Designing a nanobody against an archaeal thioredoxin

The target is a thioredoxin from Methanosarcinaceae, a member of a family of small proteins known for thiol-disulfide exchange.

Target sequence: MSKMDDLEAIRKKRLQELQRSLEARQYPAEPVVVTDTGFNQFISQYPLVVIDCWAQWCAPCRMLSPTIDQLASELQGKIVFGKLDTDHNPKTAQNMGISSIPTLLVFRQGHLVDRISGALPKQPLLQRLTPFIY

Starting nanobody sequence: QVQLVESGGGLVQAGGSLRLSCAASGYTLSLYDMGWFRQAPGKEREGVAAMRAKTGRPLYADSVKGRFTISRDKGKNTVYLQMDSLKPEDTATYYCAAIRITRPPWEILQWGQGTQVTVSS

Modelled complex:
């Protein structure tokens, strides 16, 4: 292989990586506040959405929130995260059958594909979510 | 004057059941979101169940899901917490509370005095 063929391969790979990074920046990097009126549009707007269902009186929900913030940034372009306050959005909580919190709802192409109860640490949560990415 | 009075606490063996009551005076319970909270020695008070005023819809902390049931009786102006399959870690002072959820952050409008629940192994 010529030295020029090696340089062209390196340049092509770098251009693809840049394009993917630019596309990812068009997606939210922070969790989106989701409400009863915006819920159906939000879960259909992106290929993969995770909704953090919480309430203020729920201490584990508050402990999970920083993990959700971290994952939203780290997985920008791969997963869009939302946060749903179940006290102020009771229609969605009822329609989705949310009976305990915290609960994460995983939507692919607008369809519920997983429901994760309880506050998982970051690594177990990432392991649970990774199969949906790839 | 507004008062919330809890009753029904006590000592119970693990696996047992208790039913807590919270009688309200000066409140019409159906106008307020209501919650049950608990506090173990050396720990912060934590919410375990809440009920929306408008719909009566319950919501639970994950740790008590399937074991605890919040309910109300509008005629008796009373909210209940049925606690089944009790574990030693459920040992705490239990409080009922009237909650204002109409604006974030929510706030406790009124605490009850508390009732002790002790679950022996």
């Amino acid at each position: 292989m010529s030295k020029m063929d090696d340089l062209e391969a390196i340049r092509k790979k770098r251009l693809q990586e840049l394009q993917r990074s630019l596309e990812a920046r068009q997606y939210p990097a922070e969790p989106v506040v989701v409400t009863d009126t915006g819920f159906n549009q939000f879960i259909s707007q992106y290929p993969l959405v995770v909704i953090d269902c919480w309430a203020q009186w729920c201490a584990p929900c508050r402990m999970l929130s920083p993990t959700i913030d971290q994952l939203a940034s780290e997985l920008q372009g791969k997963i869009v995260f939302g946060k749903l306050d179940t006290d102020h959005n009771p229609k969605t909580a009822q329609n989705m059958g949310i009976s305990s919190i915290p609960t994460l709802l995983v939507f692919r192409q607008g369809h519920l594909v997983d429901r994760i109860s309880g506050a998982l640490p970051k690594q177990p949560l990432l392991q649970r979510l990774t199969p949906f990415i790839y | 004057q507004v008062q919330l009075v809890e009753s029904g606490g006590g000592l119970v063996q693990a696996g047992g059941s208790l039913r807590l009551s919270c009688a309200a005076s000066g409140y019409t319970l159906s106008l307020y979101d209501m919650g049950w909270f608990r506090q173990a020695p050396g720990k912060e008070r934590e919410g375990v169940a809440a009920m929306r005023a408008k719909t009566g819809r319950p919501l639970y902390a994950d740790s008590v899901k399937g074991r605890f049931t919040i309910s109300r009786d509008k005629g008796k102006n009373t909210v209940y917490l049925q606690m089944d399959s009790l574990k030693p870690e459920d040992t705490a002072t239990y409080y009922c509370a009237a909650i204002r959820i109409t604006r974030p952050p929510w706030e406790i409008l009124q605490w009850g005095q508390g009732t002790q629940v002790t679950v022996s192994s």

The site is made mostly of target loops, including Q56 and W57, T86 to N89, and G97 to I101, with helical P90, A93 and Q94 and strand residue S117 also taking part. The nanobody meets it with CDR2, CDR3 and framework residues. Numbering is sequential along each chain and follows no antibody scheme.

All structures and outcomes here come from computation, and none has been measured. Each candidate is made from, and compared with, the current lead, which at first is the starting nanobody.

1. What does R57Y do in the binder's CDR2? Prediction: The candidate outperforms the starting design in silico. Arginine hydrogen-bonds to the backbone of target A93 and I98 and lies against Q94. Tyrosine gives up the A93 bond, keeps the other contacts and adds packing against I98, while binder I101 loses a backbone bond to target H88. A ring that both covers this patch and hydrogen-bonds to it may explain the gain. R57Y is carried forward.

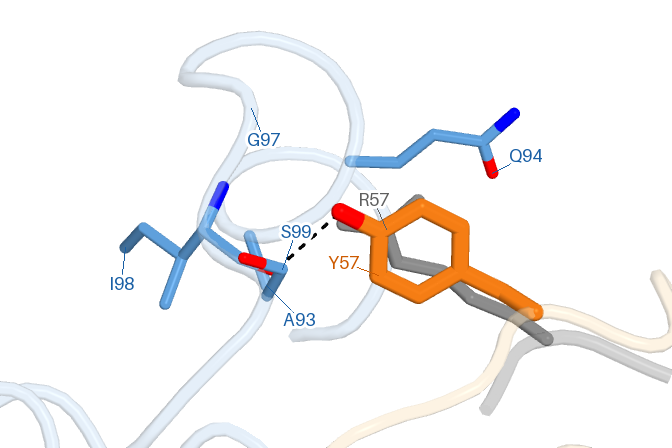
Binder R57Y near target A93, Q94 and I98, with the old side chain in gray, the new one in orange and target residues in blue. The close-ups each come from a single predicted structure, whose polar contacts are dashed; some don't hold up in repeat predictions, and the text doesn't count them.

2. How do Y57H and L59P fare together in CDR2? Prediction: The pair is expected to make a much weaker binder, and no reliable complex emerges. In the current lead, binder L59 nestles among target W57, T86 and I98 to I101. Proline shortens that side chain and constrains the backbone, while histidine offers a smaller, more polar ring than tyrosine. Either could be responsible, and neither is kept.

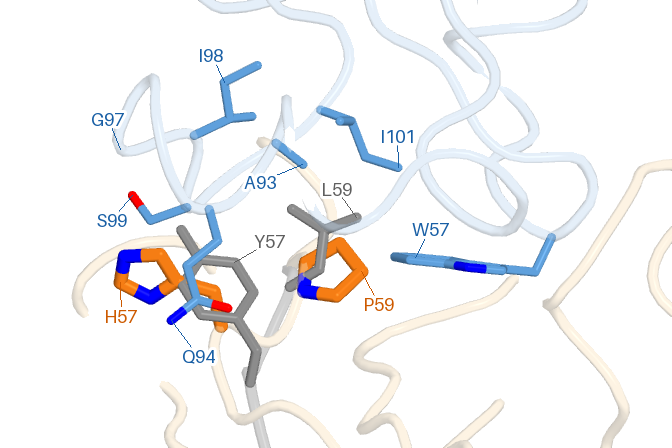
Binder Y57H and L59P, overlaid on the earlier design's pose, near target W57, Q94, I98 and I101.

3. What happens when Y57F removes the binder's tyrosine hydroxyl? Prediction: The replacement is predicted to impair binding. Phenylalanine rests against target A93 and Q94, but both the packing and the backbone hydrogen bond at I98 are gone. A new bond from binder K65 to target S117 does not make up the difference. The hydroxyl probably holds the ring beside I98, and Y57 stays.

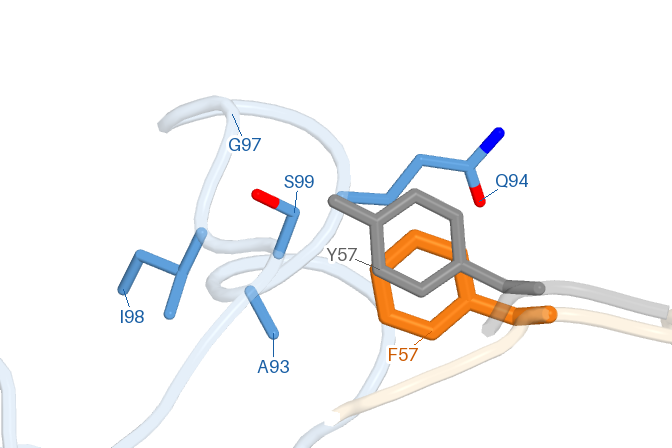
Binder Y57F beside target A93, Q94 and I98.

4. What follows from L59S, which puts a small polar residue in CDR2? Prediction: This candidate underperforms badly in silico, with no dependable binding pose. Serine is probably too short and polar to stand in for leucine between target W57, I98 and I101, leaving a hydrophobic pocket unfilled. The current lead keeps its leucine.

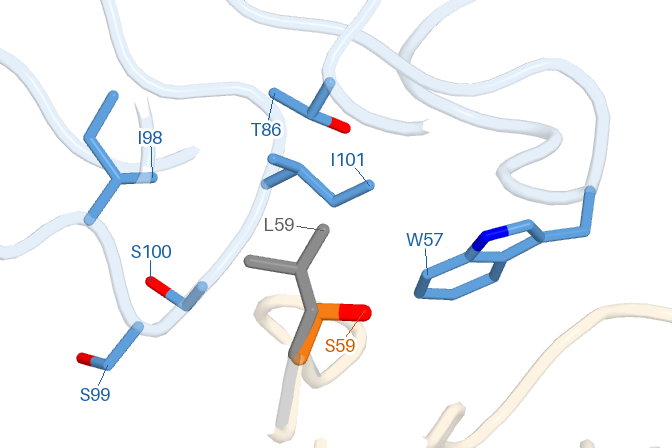
Binder L59S, superimposed on the earlier design's pose, among target W57, T86 and I98 to I101.

5. How does the binder respond to I101Q in CDR3? Prediction: Computed binding is about the same. Isoleucine touches target D87 and H88, whereas glutamine touches only D87. This polar patch seems to gain little from a hydrophobic side chain here. The current lead is unchanged.

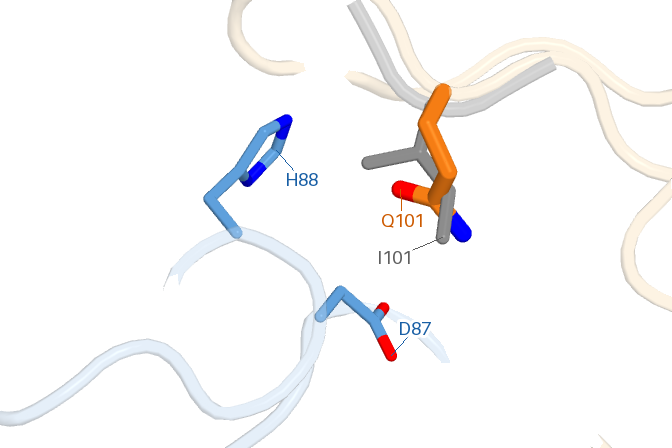
Binder I101Q next to target D87 and H88.

6. What is the effect of R103T, also in CDR3? Prediction: The candidate runs level with the current lead in silico. Arginine and threonine each only graze target H88, so the lost length and charge appear to matter little in this version of the loop. Binder W106 picks up a contact with target D87, without evident benefit. R103 is retained.

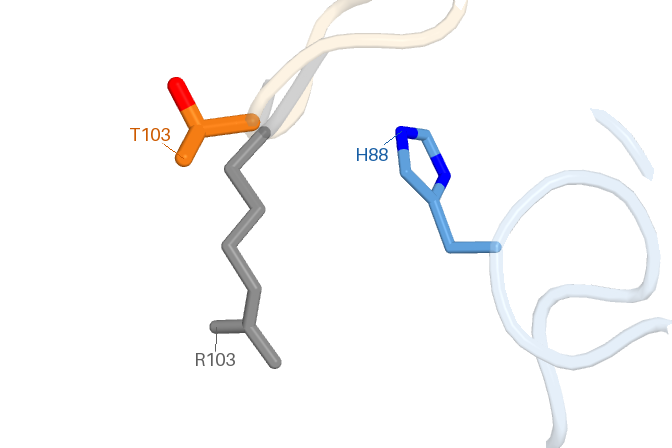
Binder R103T near target H88.

7. What does L59M bring to CDR2? Prediction: Methionine is predicted to improve binding. It meets the same target residues as leucine, namely W57, T86 and I98 to I101, so the contacts alone do not explain the gain. Its flexible, unbranched chain may fit the pocket more closely while supplying the nonpolar bulk that serine lacks. L59M joins R57Y in the current lead.

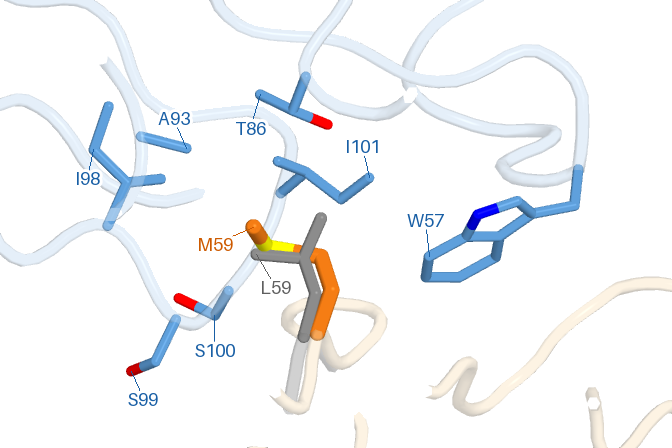
Binder L59M surrounded by target W57, T86 and I98 to I101.

8. How does R52I play out in CDR2? Prediction: A far weaker binder is expected, and the model cannot place it on the target with confidence. Arginine hydrogen-bonds to the backbone of target D87 and leans on P90. Isoleucine's side chain cannot make that bond and has much less reach. It also lacks a positive charge that may be useful near the acidic D87. R52 stays.

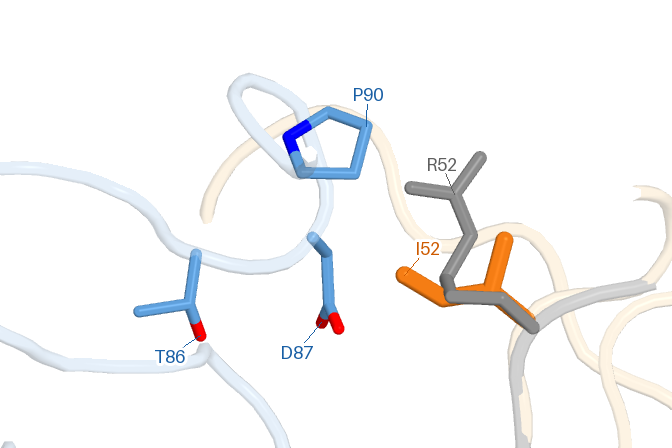
Binder R52I, placed on the earlier design's pose, near target T86, D87 and P90.

9. What comes of P58T, between binder Y57 and M59? Prediction: It is predicted to impair binding severely. Proline only brushes target S99, and threonine makes no lasting target contact, but neighbouring Y57 loses its packing against target I98. The rigid proline probably helps by shaping the backbone that presents the side chains on either side of it. The replacement is dropped.

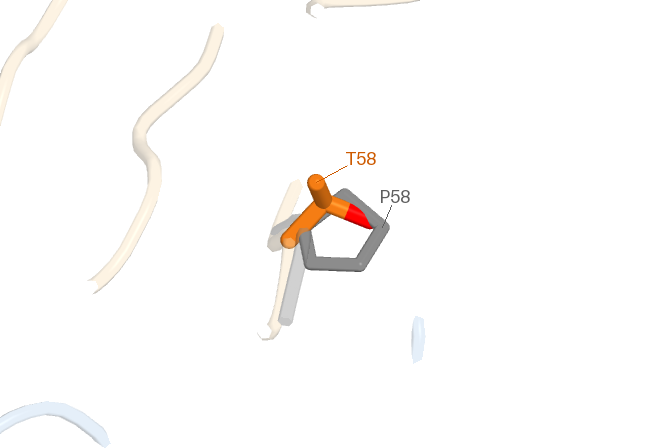
Binder P58T, with no target residue close enough to be drawn.

10. Where does M59Y leave the binder? Prediction: It falls far behind the current lead in silico and yields no trustworthy pose. The space that methionine occupies between target W57, T86 and I98 to I101 may be too tight for a rigid ring with a polar tip. Together with the serine result, this suggests a pocket that favors a medium-sized nonpolar chain. M59 remains.

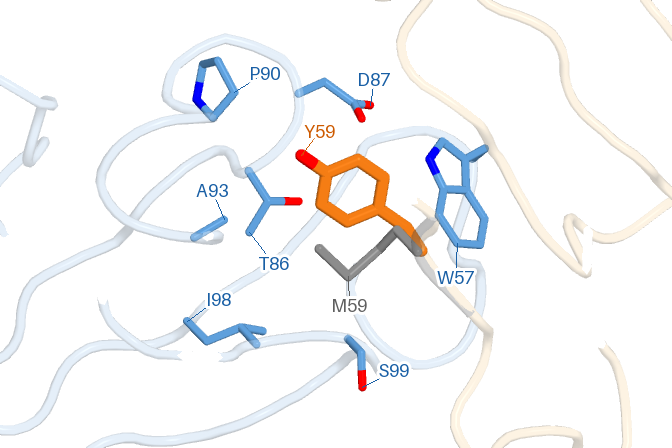
Binder M59Y, laid over the earlier design's pose, near target W57, T86 and I98.

11. What do I101S and P105S do together in CDR3? Prediction: The candidate is expected to be a stronger binder. Before, binder I101 lies against target D87 and H88, and P105 skims target Q56. Afterwards, both serines hydrogen-bond to H88 through their backbones. Binder R103 also gains bonds to the H88 backbone and to target N89, and binder W106 gains one to D87. The loop seems to settle into a better polar fit, perhaps because replacing proline frees a backbone NH and replacing isoleucine makes room. Neither replacement is tested alone, so the credit belongs to the pair, and both are carried forward.

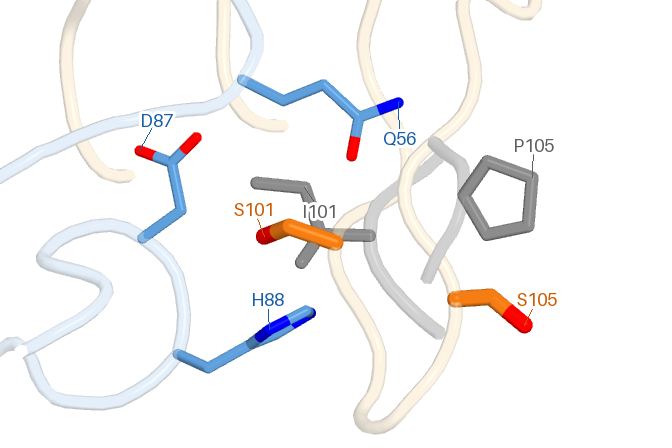
Binder I101S and P105S near target Q56, D87 and H88.

12. How does W106K fare in CDR3? Prediction: The lysine candidate underperforms in silico. Tryptophan covers target Q56, W57 and D87 and hydrogen-bonds to D87. Lysine forms a salt bridge with D87 but lets go of Q56 and W57. Binder R52 also loses its packing against D87, and R103 its bond to target N89. A like-charge approach between binder D33 and target D87 disappears, yet the better electrostatics apparently cannot repay the lost contacts. W106 is kept.

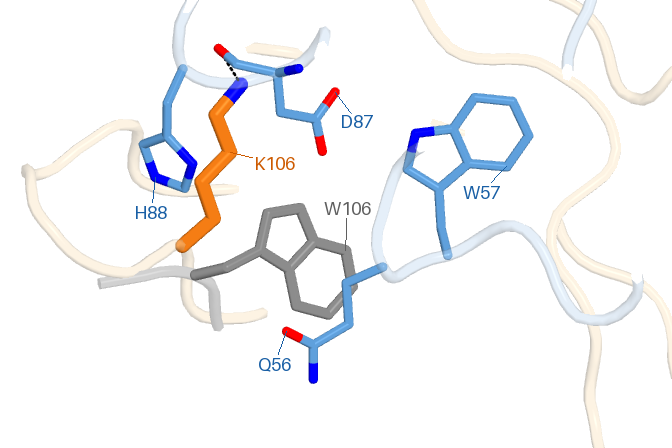
Binder W106K beside target Q56, W57, D87 and H88.

13. What if M59Y in CDR2 is combined with R103N in CDR3? Prediction: Binding is predicted to be greatly impaired, with no credible bound arrangement. Asparagine may be too short to reproduce the bonds that R103 now makes to target H88 and N89. However, M59Y has a similarly large effect by itself in candidate 10, so the cost of R103N cannot be judged. Neither is adopted.

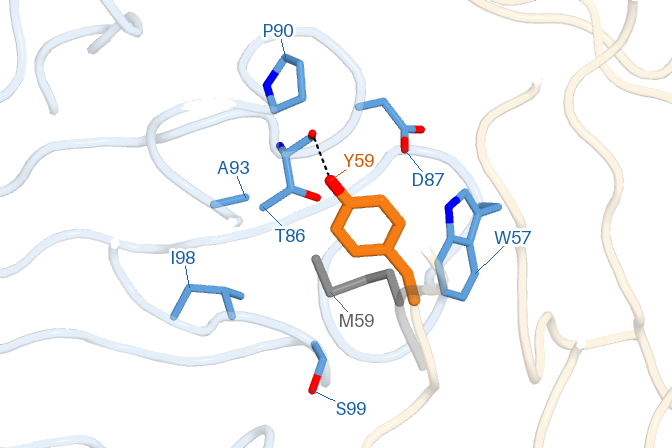
Binder M59Y near target W57, T86 and I98.

14. What results from pairing M59L in CDR2 with W106F in CDR3? Prediction: A weaker binder is expected. Leucine touches the same target residues as methionine, although candidate 7 favors methionine. Phenylalanine keeps contact with target Q56 and W57 but loses tryptophan's packing and hydrogen bond at D87. Binder R52 no longer rests against D87, and binder D33 is no longer close to it. Both replacements may contribute, in unknown shares, and the current lead stands.

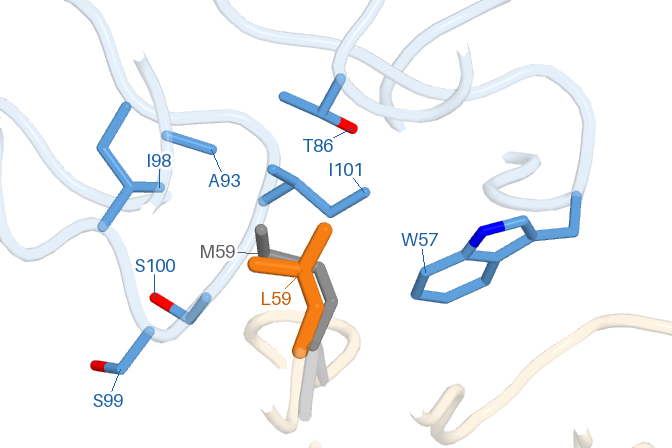
Binder M59L among target W57, T86 and I98 to I101.

15. What does Y57Q do in CDR2? Prediction: This candidate underperforms by a wide margin in silico. Glutamine preserves the hydrogen bond to the backbone of target I98 but loses the ring's packing against Q94 and I98. A new bond from binder K65 to target S99 and relief of the D33 repulsion with target D87 do not compensate. Read alongside arginine and phenylalanine, this suggests that the position does best with both a ring and a hydrogen-bond donor. Y57 stays.

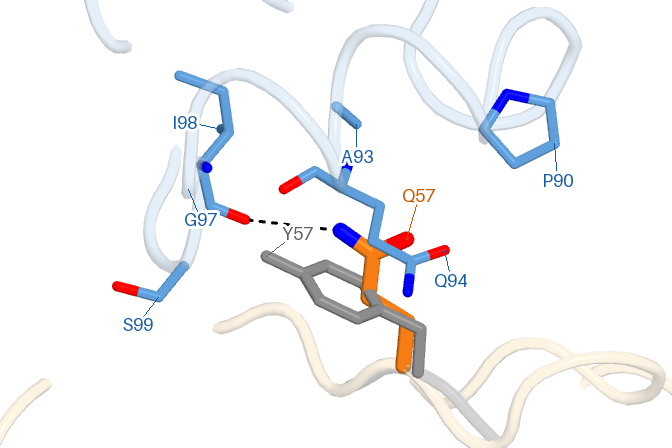
Binder Y57Q near target A93, Q94 and I98.

The best design overall is candidate 11, carrying R57Y, L59M, I101S and P105S. It far outperforms the starting nanobody in silico, and its interface is modelled with confidence.

Final nanobody sequence: QVQLVESGGGLVQAGGSLRLSCAASGYTLSLYDMGWFRQAPGKEREGVAAMRAKTGYPMYADSVKGRFTISRDKGKNTVYLQMDSLKPEDTATYYCAAIRSTRPSWEILQWGQGTQVTVSS

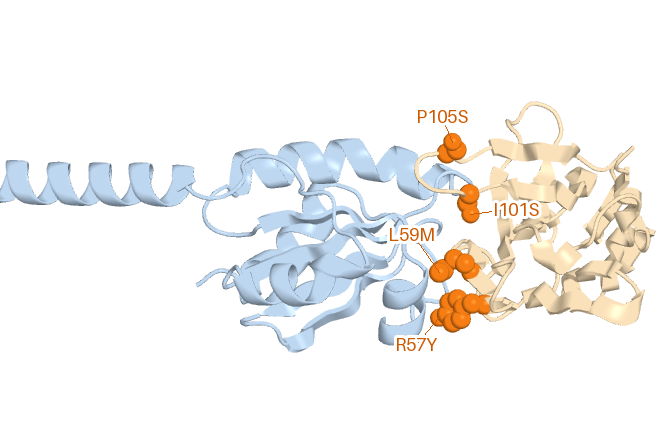
The whole final complex, with the target in pale blue, the binder in pale orange and side chains that differ from the start as orange spheres.

What does this target want from a binder? In CDR2, the predictions favor a flexible, medium-sized hydrophobic residue at 59, with methionine ahead of leucine, to fill the pocket around target W57, I98 and I101. They favor tyrosine at 57 to cover target Q94 and I98 while bonding to the I98 backbone, arginine at 52 to reach the target D87 backbone, and proline at 58, probably for shape.

In CDR3, they favor the serine pair at 101 and 105, whose backbones join R103 in hydrogen-bonding to target H88, and tryptophan at 106 to span target Q56, W57 and D87. In the framework, binder F37 lies against target W57, and binder Y60 and D62 form backbone bonds along target S99 to I101, though these positions are never varied.

The predictions argue against serine or tyrosine at binder 59, giving up either the ring or the hydroxyl at 57, isoleucine at 52, threonine at 58, and trading the broad contact of W106 for a salt bridge.